# Fitting a minibinder to a DUF1947 domain-containing protein

The starting design is a 69-residue helical minibinder, and its target is a DUF1947 domain-containing protein from a Thermoplasmatota archaeon. The model cannot place this binder on the target with confidence, so we begin without an interface we can trust. Nothing here has been measured: all structures and effects on binding are computed.

Target sequence: MELKNQHRLKDKKVKIYSEELKDKLGDSPFGPEEAVDIADTDDEDEVLIIDDELVATFFDGELFPTIEGLLTVNATRRFVTVDMGAVKFVYNGADIMAPGIVDADENIREGDIVWVREIEHEKPLAVGRALTDGKEMIESEEGKVVKNLHHVGDGRFE

Starting binder: NEDEEREFALRMFRNGKEFYQLNIKTIKDEEEARKFREDMLKFLEELVEEYPEVFKGSPEVWELIRELR

Here is the predicted structure of the unmutated complex.
């Protein structure tokens, strides 16, 4: 992947983005005083970069970590946990269906960007957009509840 | 059809392998790492059992299975 217009993100923006991510997730892949670069990808994604790792981007205009970024934090919010039967479909880019949900952050609102994790080790599989709130994800017995936007192995940030 | 099923199975292997490789390095507890490797092995064994014709001539999946056993 080729990055364009890579430059140092202004200190004021680093503080704002770090605080936003910490508020959303309970943790951030970078601190408010850290050196963060910003760049554009060939697919017009705007990406935040720490030590040559693409750790965050804008999903549907909302700042959120990539899967690589999620691996660097202990996020306690905006999680959606799926059972092991659902994992293979998430790996293939499938949207998340209600029967596959084991647990979810009850504070999720429809339209939020969320991260999808598996039940056994709570490791990130995907980033998606909530199609219902978190309580409904847990309670529903059918239907699509998260739209898959980015999943492990999809090549989006490679 | 058979081509679509083959593509699905191969993506499951490739993306499951990447998931394993990214996460195994982040697991510090020895017991948790052993469990994670066991779960990956189980995933692969089930995958090859479900799609035997896809993986019959595919050395990469069998190499990883041997490494995890």
């Amino acid at each position: 992947m080729e990055l364009k217009n890579q430059h140092r993100l202004k200190d004021k923006k680093v503080k704002i983005y770090s605080e936003e991510l910490k508020d959303k997730l309970g943790d951030s892949p970078f601190g408010p005083e850290e050196a963060v670069d910003i760049a554009d990808t060939d697919d017009e994604d705007e990406v935040l970069i720490i030590d040559d790792e693409l750790v965050a981007t804008f999903f549907d205009g909302e700042l959120f970590p990539t899967i690589e970024g999620l691996l660097t934090v202990n996020a306690t919010r905006r999680f959606v946990t799926v059972d092991m039967g659902a994992v293979k479909f998430v790996y293939n880019g499938a949207d998340i269906m209600a029967p596959g949900i084991v647990d979810a952050d009850e504070n999720i609102r429809e339209g939020d960007i969320v991260w999808v994790r598996e039940i056994e080790h709570e490791k990130p599989l995907a980033v998606g957009r909530a199609l219902t709130d978190g309580k409904e994800m847990i309670e529903s017995e059918e239907g699509k509840v998260v739209k898959n936007l980015h999943h492990v192995g999809d090549g989006r940030f490679e | 059809n058979e081509d679509e099923e083959r593509e699905f199975a191969l993506r499951m292997f490739r993306n499951g392998k990447e998931f394993y490789q990214l996460n195994i390095k982040t697991i510090k507890d020895e017991e948790e790492a052993r469990k994670f490797r066991e779960d990956m092995l189980k995933f692969l064994e089930e995958l090859v059992e479900e799609y035997p014709e896809v993986f019959k001539g595919s050395p990469e999946v069998w190499e990883l299975i041997r490494e995890l056993r």

Every swap is made in the binder, on the best design so far, and is judged against that design.

## Positions along helices 1 and 2

Once E50D is introduced in helix 2, the predicted interaction with the target stays about the same. The side chain loses a methylene and keeps its charge. Neither version settles on the target, and the starting design stays in place.

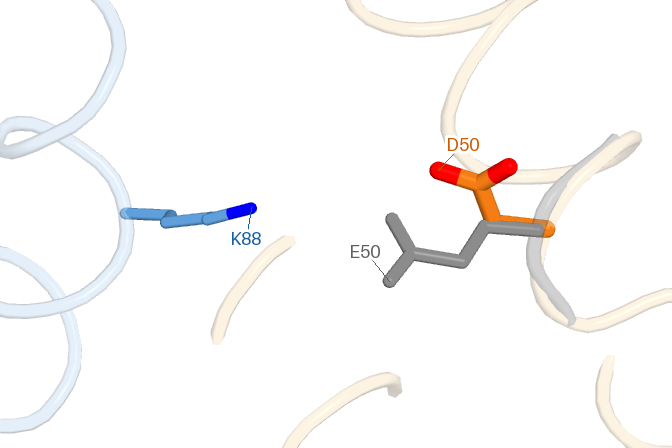
E50D near the target's K88, with the old side chain in gray, the new one in orange and target residues in blue. In every panel, a dashed line is a polar contact in that particular model; a bond that most other predictions lack is treated as absent in the text.

Under N15Q, in helix 1, the modelled interface becomes weaker. Glutamine carries the same amide farther from the backbone and needs more room, but without a dependable pose we cannot say what it meets.

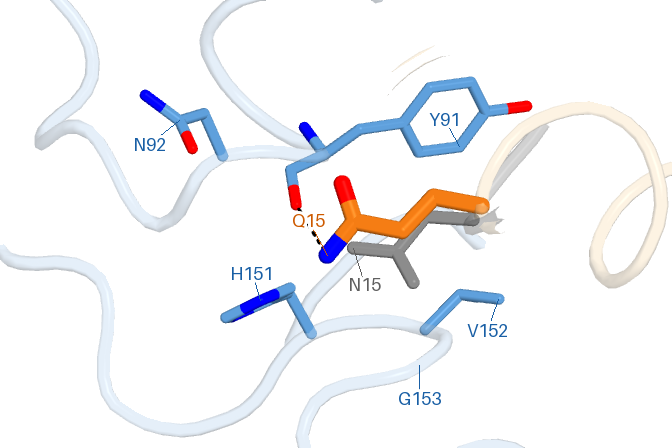
N15Q with the target's Y91, N92, H151, V152 and G153.

The predicted consequence of K35Y is essentially preserved binding. A flexible positive side chain on helix 2 gives way to an aromatic ring, the placement remains uncertain, and the swap is not kept.

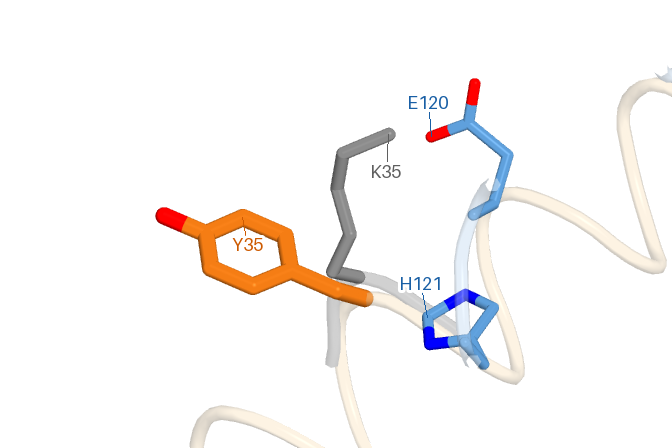
K35Y beside the target's E120 and H121.

Taken on its own, N23F appears to disfavor binding in the model. It replaces a small amide on helix 1 with a large hydrophobic ring. Such a ring needs a surface to cover, and no reliable contact emerges.

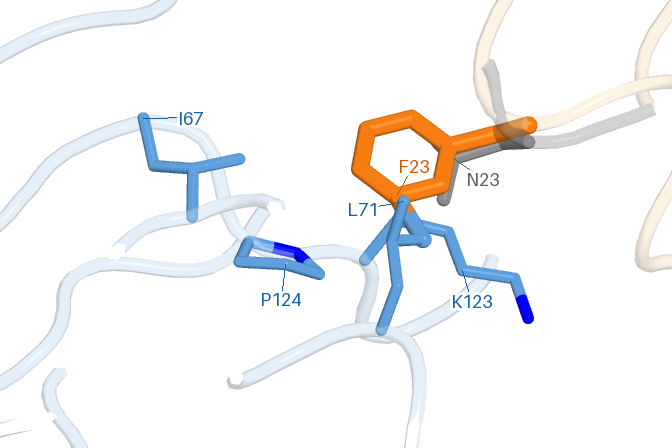
N23F with the target's I67, L71, K123 and P124.

Once N15D is introduced, the computed interaction weakens. Aspartate is about the size of asparagine, but it is charged and costs more to take out of water. That could matter, though there are no trustworthy contacts to check it against.

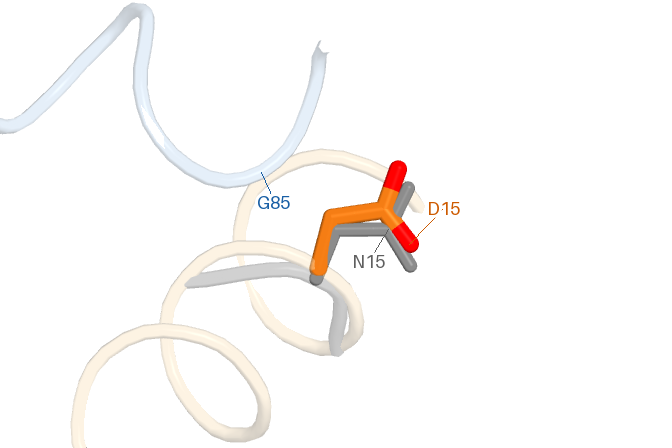
N15D near the target's G85, with the earlier binder superimposed on the new pose.

Under R11Q, the predicted interface is neither clearly stronger nor weaker. This helix 1 position becomes shorter and neutral while remaining able to hydrogen-bond. The binder still has no settled position, and R11 stays.

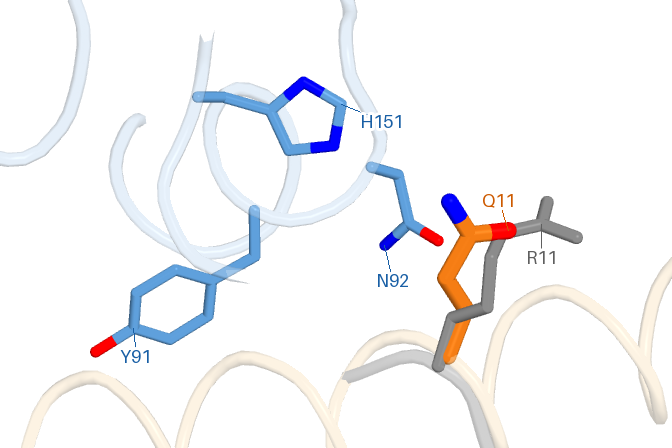
R11Q with the target's Y91, N92 and H151.

## The loop and its flanking helices

I27D is expected to weaken binding. It puts a charge in place of a branched hydrophobic side chain in the loop between helices 1 and 2. Lost packing is a plausible cause, although neither structure is certain enough to show it.

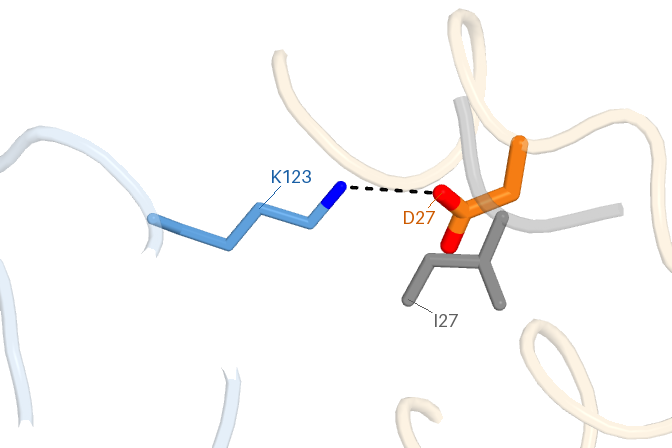
I27D beside the target's K123.

Taken on its own, N23Y appears to work against predicted binding. Tyrosine adds a hydroxyl to the ring already tried here, but it too falls short of asparagine and leaves the docking unresolved.

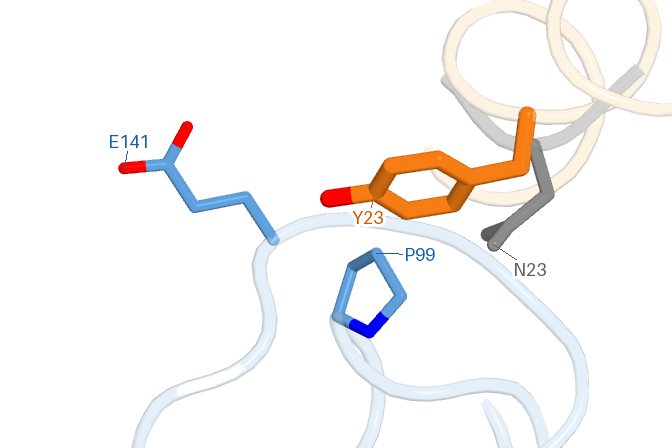
N23Y with the target's P99 and E141, the earlier binder overlaid on the new pose.

Once F8H is introduced, early in helix 1, the modelled interaction weakens. Histidine keeps a flat ring but is smaller and more polar. With both placements in doubt, the contacts offer no explanation.

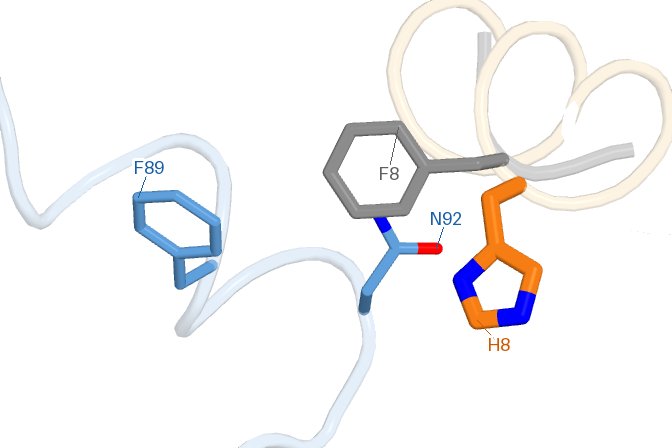
F8H with the target's F89 and N92.

Under E18S, the computed interface becomes weaker. Serine gives up the reach and charge of glutamate and is a poorer helix former. Any of these could contribute, and the uncertain structures cannot separate them.

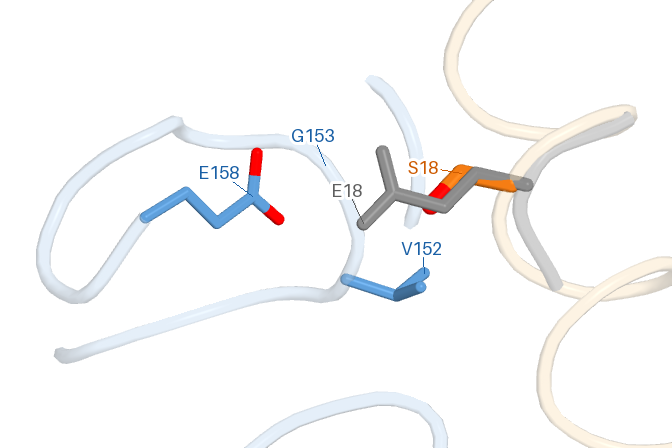
E18S with the target's V152, G153 and E158.

The predicted consequence of F36H is weakened binding. This helix 2 position may prefer a hydrophobic ring to a polar one, whether for the target or for the binder's own fold, but no firm pose tests the idea.

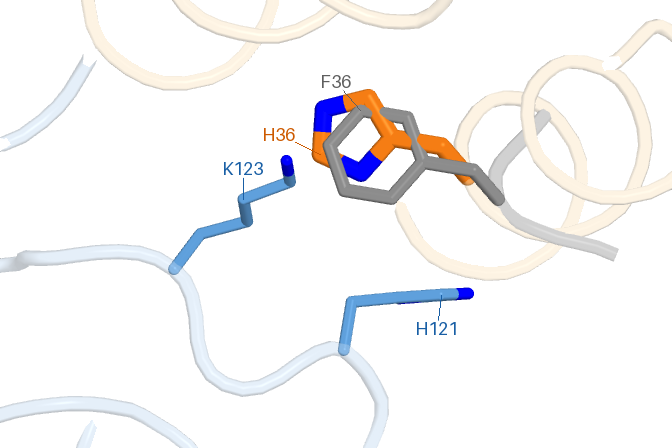
F36H beside the target's H121 and K123.

N23D, too, appears to disfavor binding in the model, again without a credible placement. Since an acid of similar size loses along with both aromatics, bulk alone cannot explain the preference for asparagine. The starting design remains the best design so far.

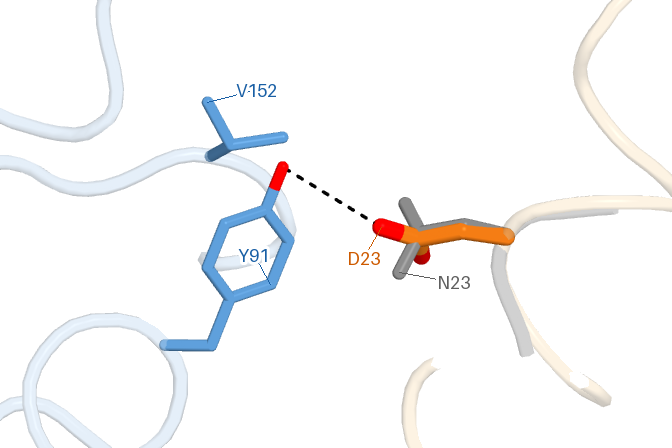
N23D with the target's Y91 and V152, the earlier binder superimposed on the new pose.

## The middle of helix 1 and the side of helix 2

Once N15S is introduced, the predicted interaction strengthens greatly. Where the N15 binder has no reliable position, this one docks confidently. S15 rests against the target's Y91 and V152 and hydrogen-bonds to the backbone of both.

I read this as a tight spot that wants a small, neutral polar group. Serine's hydroxyl sits close to its own helix, so it can reach the target's main chain while the two surfaces come together. Asparagine and glutamine are probably too large, and aspartate adds a charge to its extra bulk. N15S is carried forward.

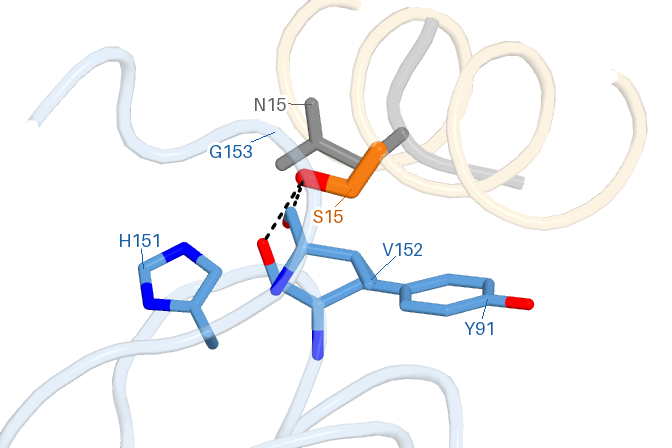
N15S with the target's Y91, H151, V152 and G153.

Under F36E, the modelled interface becomes far weaker. F36 lies against the target's H121, and with glutamate there the whole binder loses its defined position. Together with F36H, this suggests that the site needs a hydrophobic ring, which may also support the binder's fold. F36 stays.

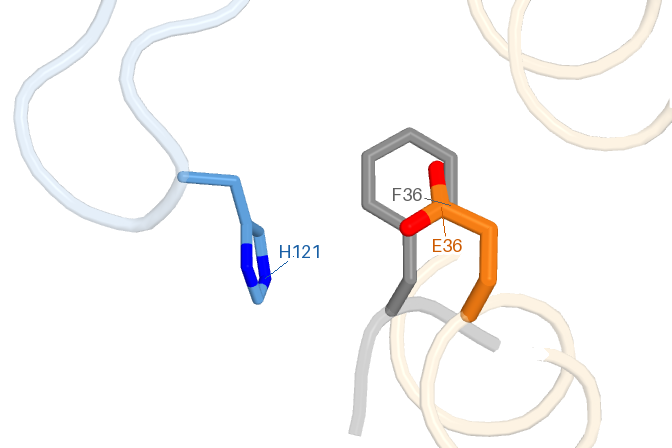
F36E beside the target's H121.

## The early turns of helix 1

The predicted consequence of R11Q, now made alongside S15, is strengthened binding. R11 hydrogen-bonds to the target's N92, whereas Q11 leans against N92 and hydrogen-bonds to the backbone of the target's G153. The binder's R14 meanwhile gives up its own bond to that residue's backbone.

The shorter amide probably fits this stretch of main chain more neatly. The same swap makes little difference in the starting design, which suggests that it pays only once S15 has seated the helix. N15S+R11Q becomes the best design so far.

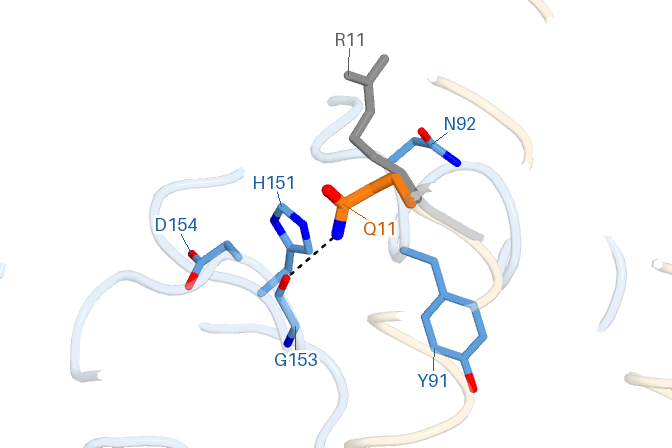
R11Q with the target's Y91, N92, H151, G153 and D154.

Taken on its own, F8T appears to be binding-neutral in the model. F8 packs against the target's F89 and N92, and its backbone hydrogen-bonds to N92, while T8 only grazes N92. Elsewhere, the binder's T26 gains a hydrogen bond to the target's K123, and the binder's L22 slips off the target's E68.

These shifts may offset one another. The ring seems dispensable in the docked binder, even though histidine fares worse in the starting design. With nothing gained, F8 stays.

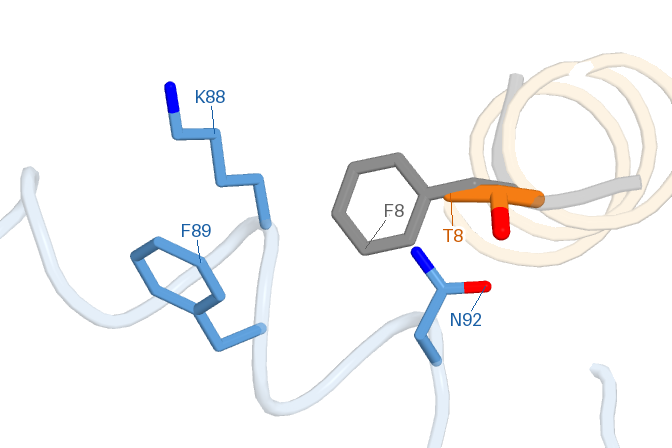
F8T with the target's K88, F89 and N92.

Once M12I is introduced, the predicted interaction persists much as before. Both side chains rest on the target's K88, presumably using its hydrocarbon stem. The binder's E50 gains a salt bridge to K88, but the binder loses the F8 backbone bond to N92 and the I27 contact with K123. The exchange looks roughly even, and M12 is retained.

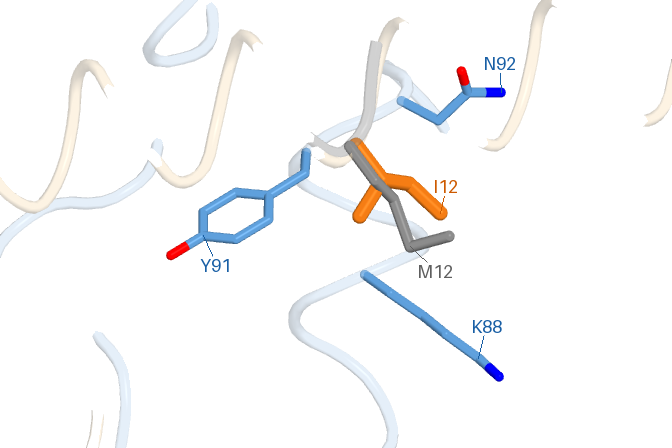
M12I with the target's K88, Y91 and N92.

## The interface as a whole

The best design overall is N15S+R11Q. It has a confident modelled interface and is predicted to bind far better than the start.

Final binder: NEDEEREFALQMFRSGKEFYQLNIKTIKDEEEARKFREDMLKFLEELVEEYPEVFKGSPEVWELIRELR

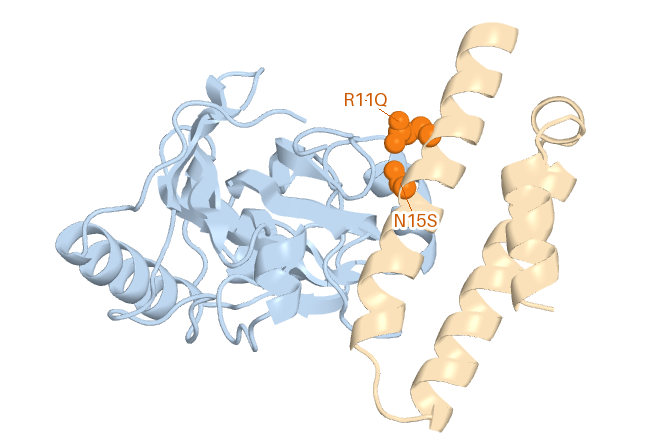
The whole final complex, with the target in pale blue, the binder in pale orange and the side chains that differ from the start as orange spheres.

The predictions favor a binder that lays helix 1 close against the target's Y91, N92, V152 and G153. Position 15 matters most and wants a small hydroxyl that reaches the backbone of Y91 and V152. With that in place, position 11 does better with a neutral amide bonding to the G153 backbone than with arginine.

Packing surrounds these polar anchors. The binder's F19 touches the target's Y91, E118, K123, L125 and V152, its L22 meets E68 and L71, and its F43 also covers Y91, though no trial tests these three. The binder's N23 and I27 lie against the target's K123. On helix 2, the model favors a hydrophobic ring at position 36 against the target's H121, beside a salt bridge from the binder's K35 to the target's E120. Position 8 tolerates threonine, and position 12 accepts either methionine or isoleucine.

The predictions argue against a larger or charged side chain at 15 and a polar one at 36. Aromatics or an acid at 23, an acid at 27 and histidine at 8 also lose, though only the starting design tests them. Two like-charge pairs remain, the binder's E18 near the target's E158 and the binder's D39 near the target's E120. Neither is an obvious repair: E18 hydrogen-bonds to the G153 backbone, D39 to H121, and E18S weakens predicted binding in the starting design. Any replacement should probably keep those bonds.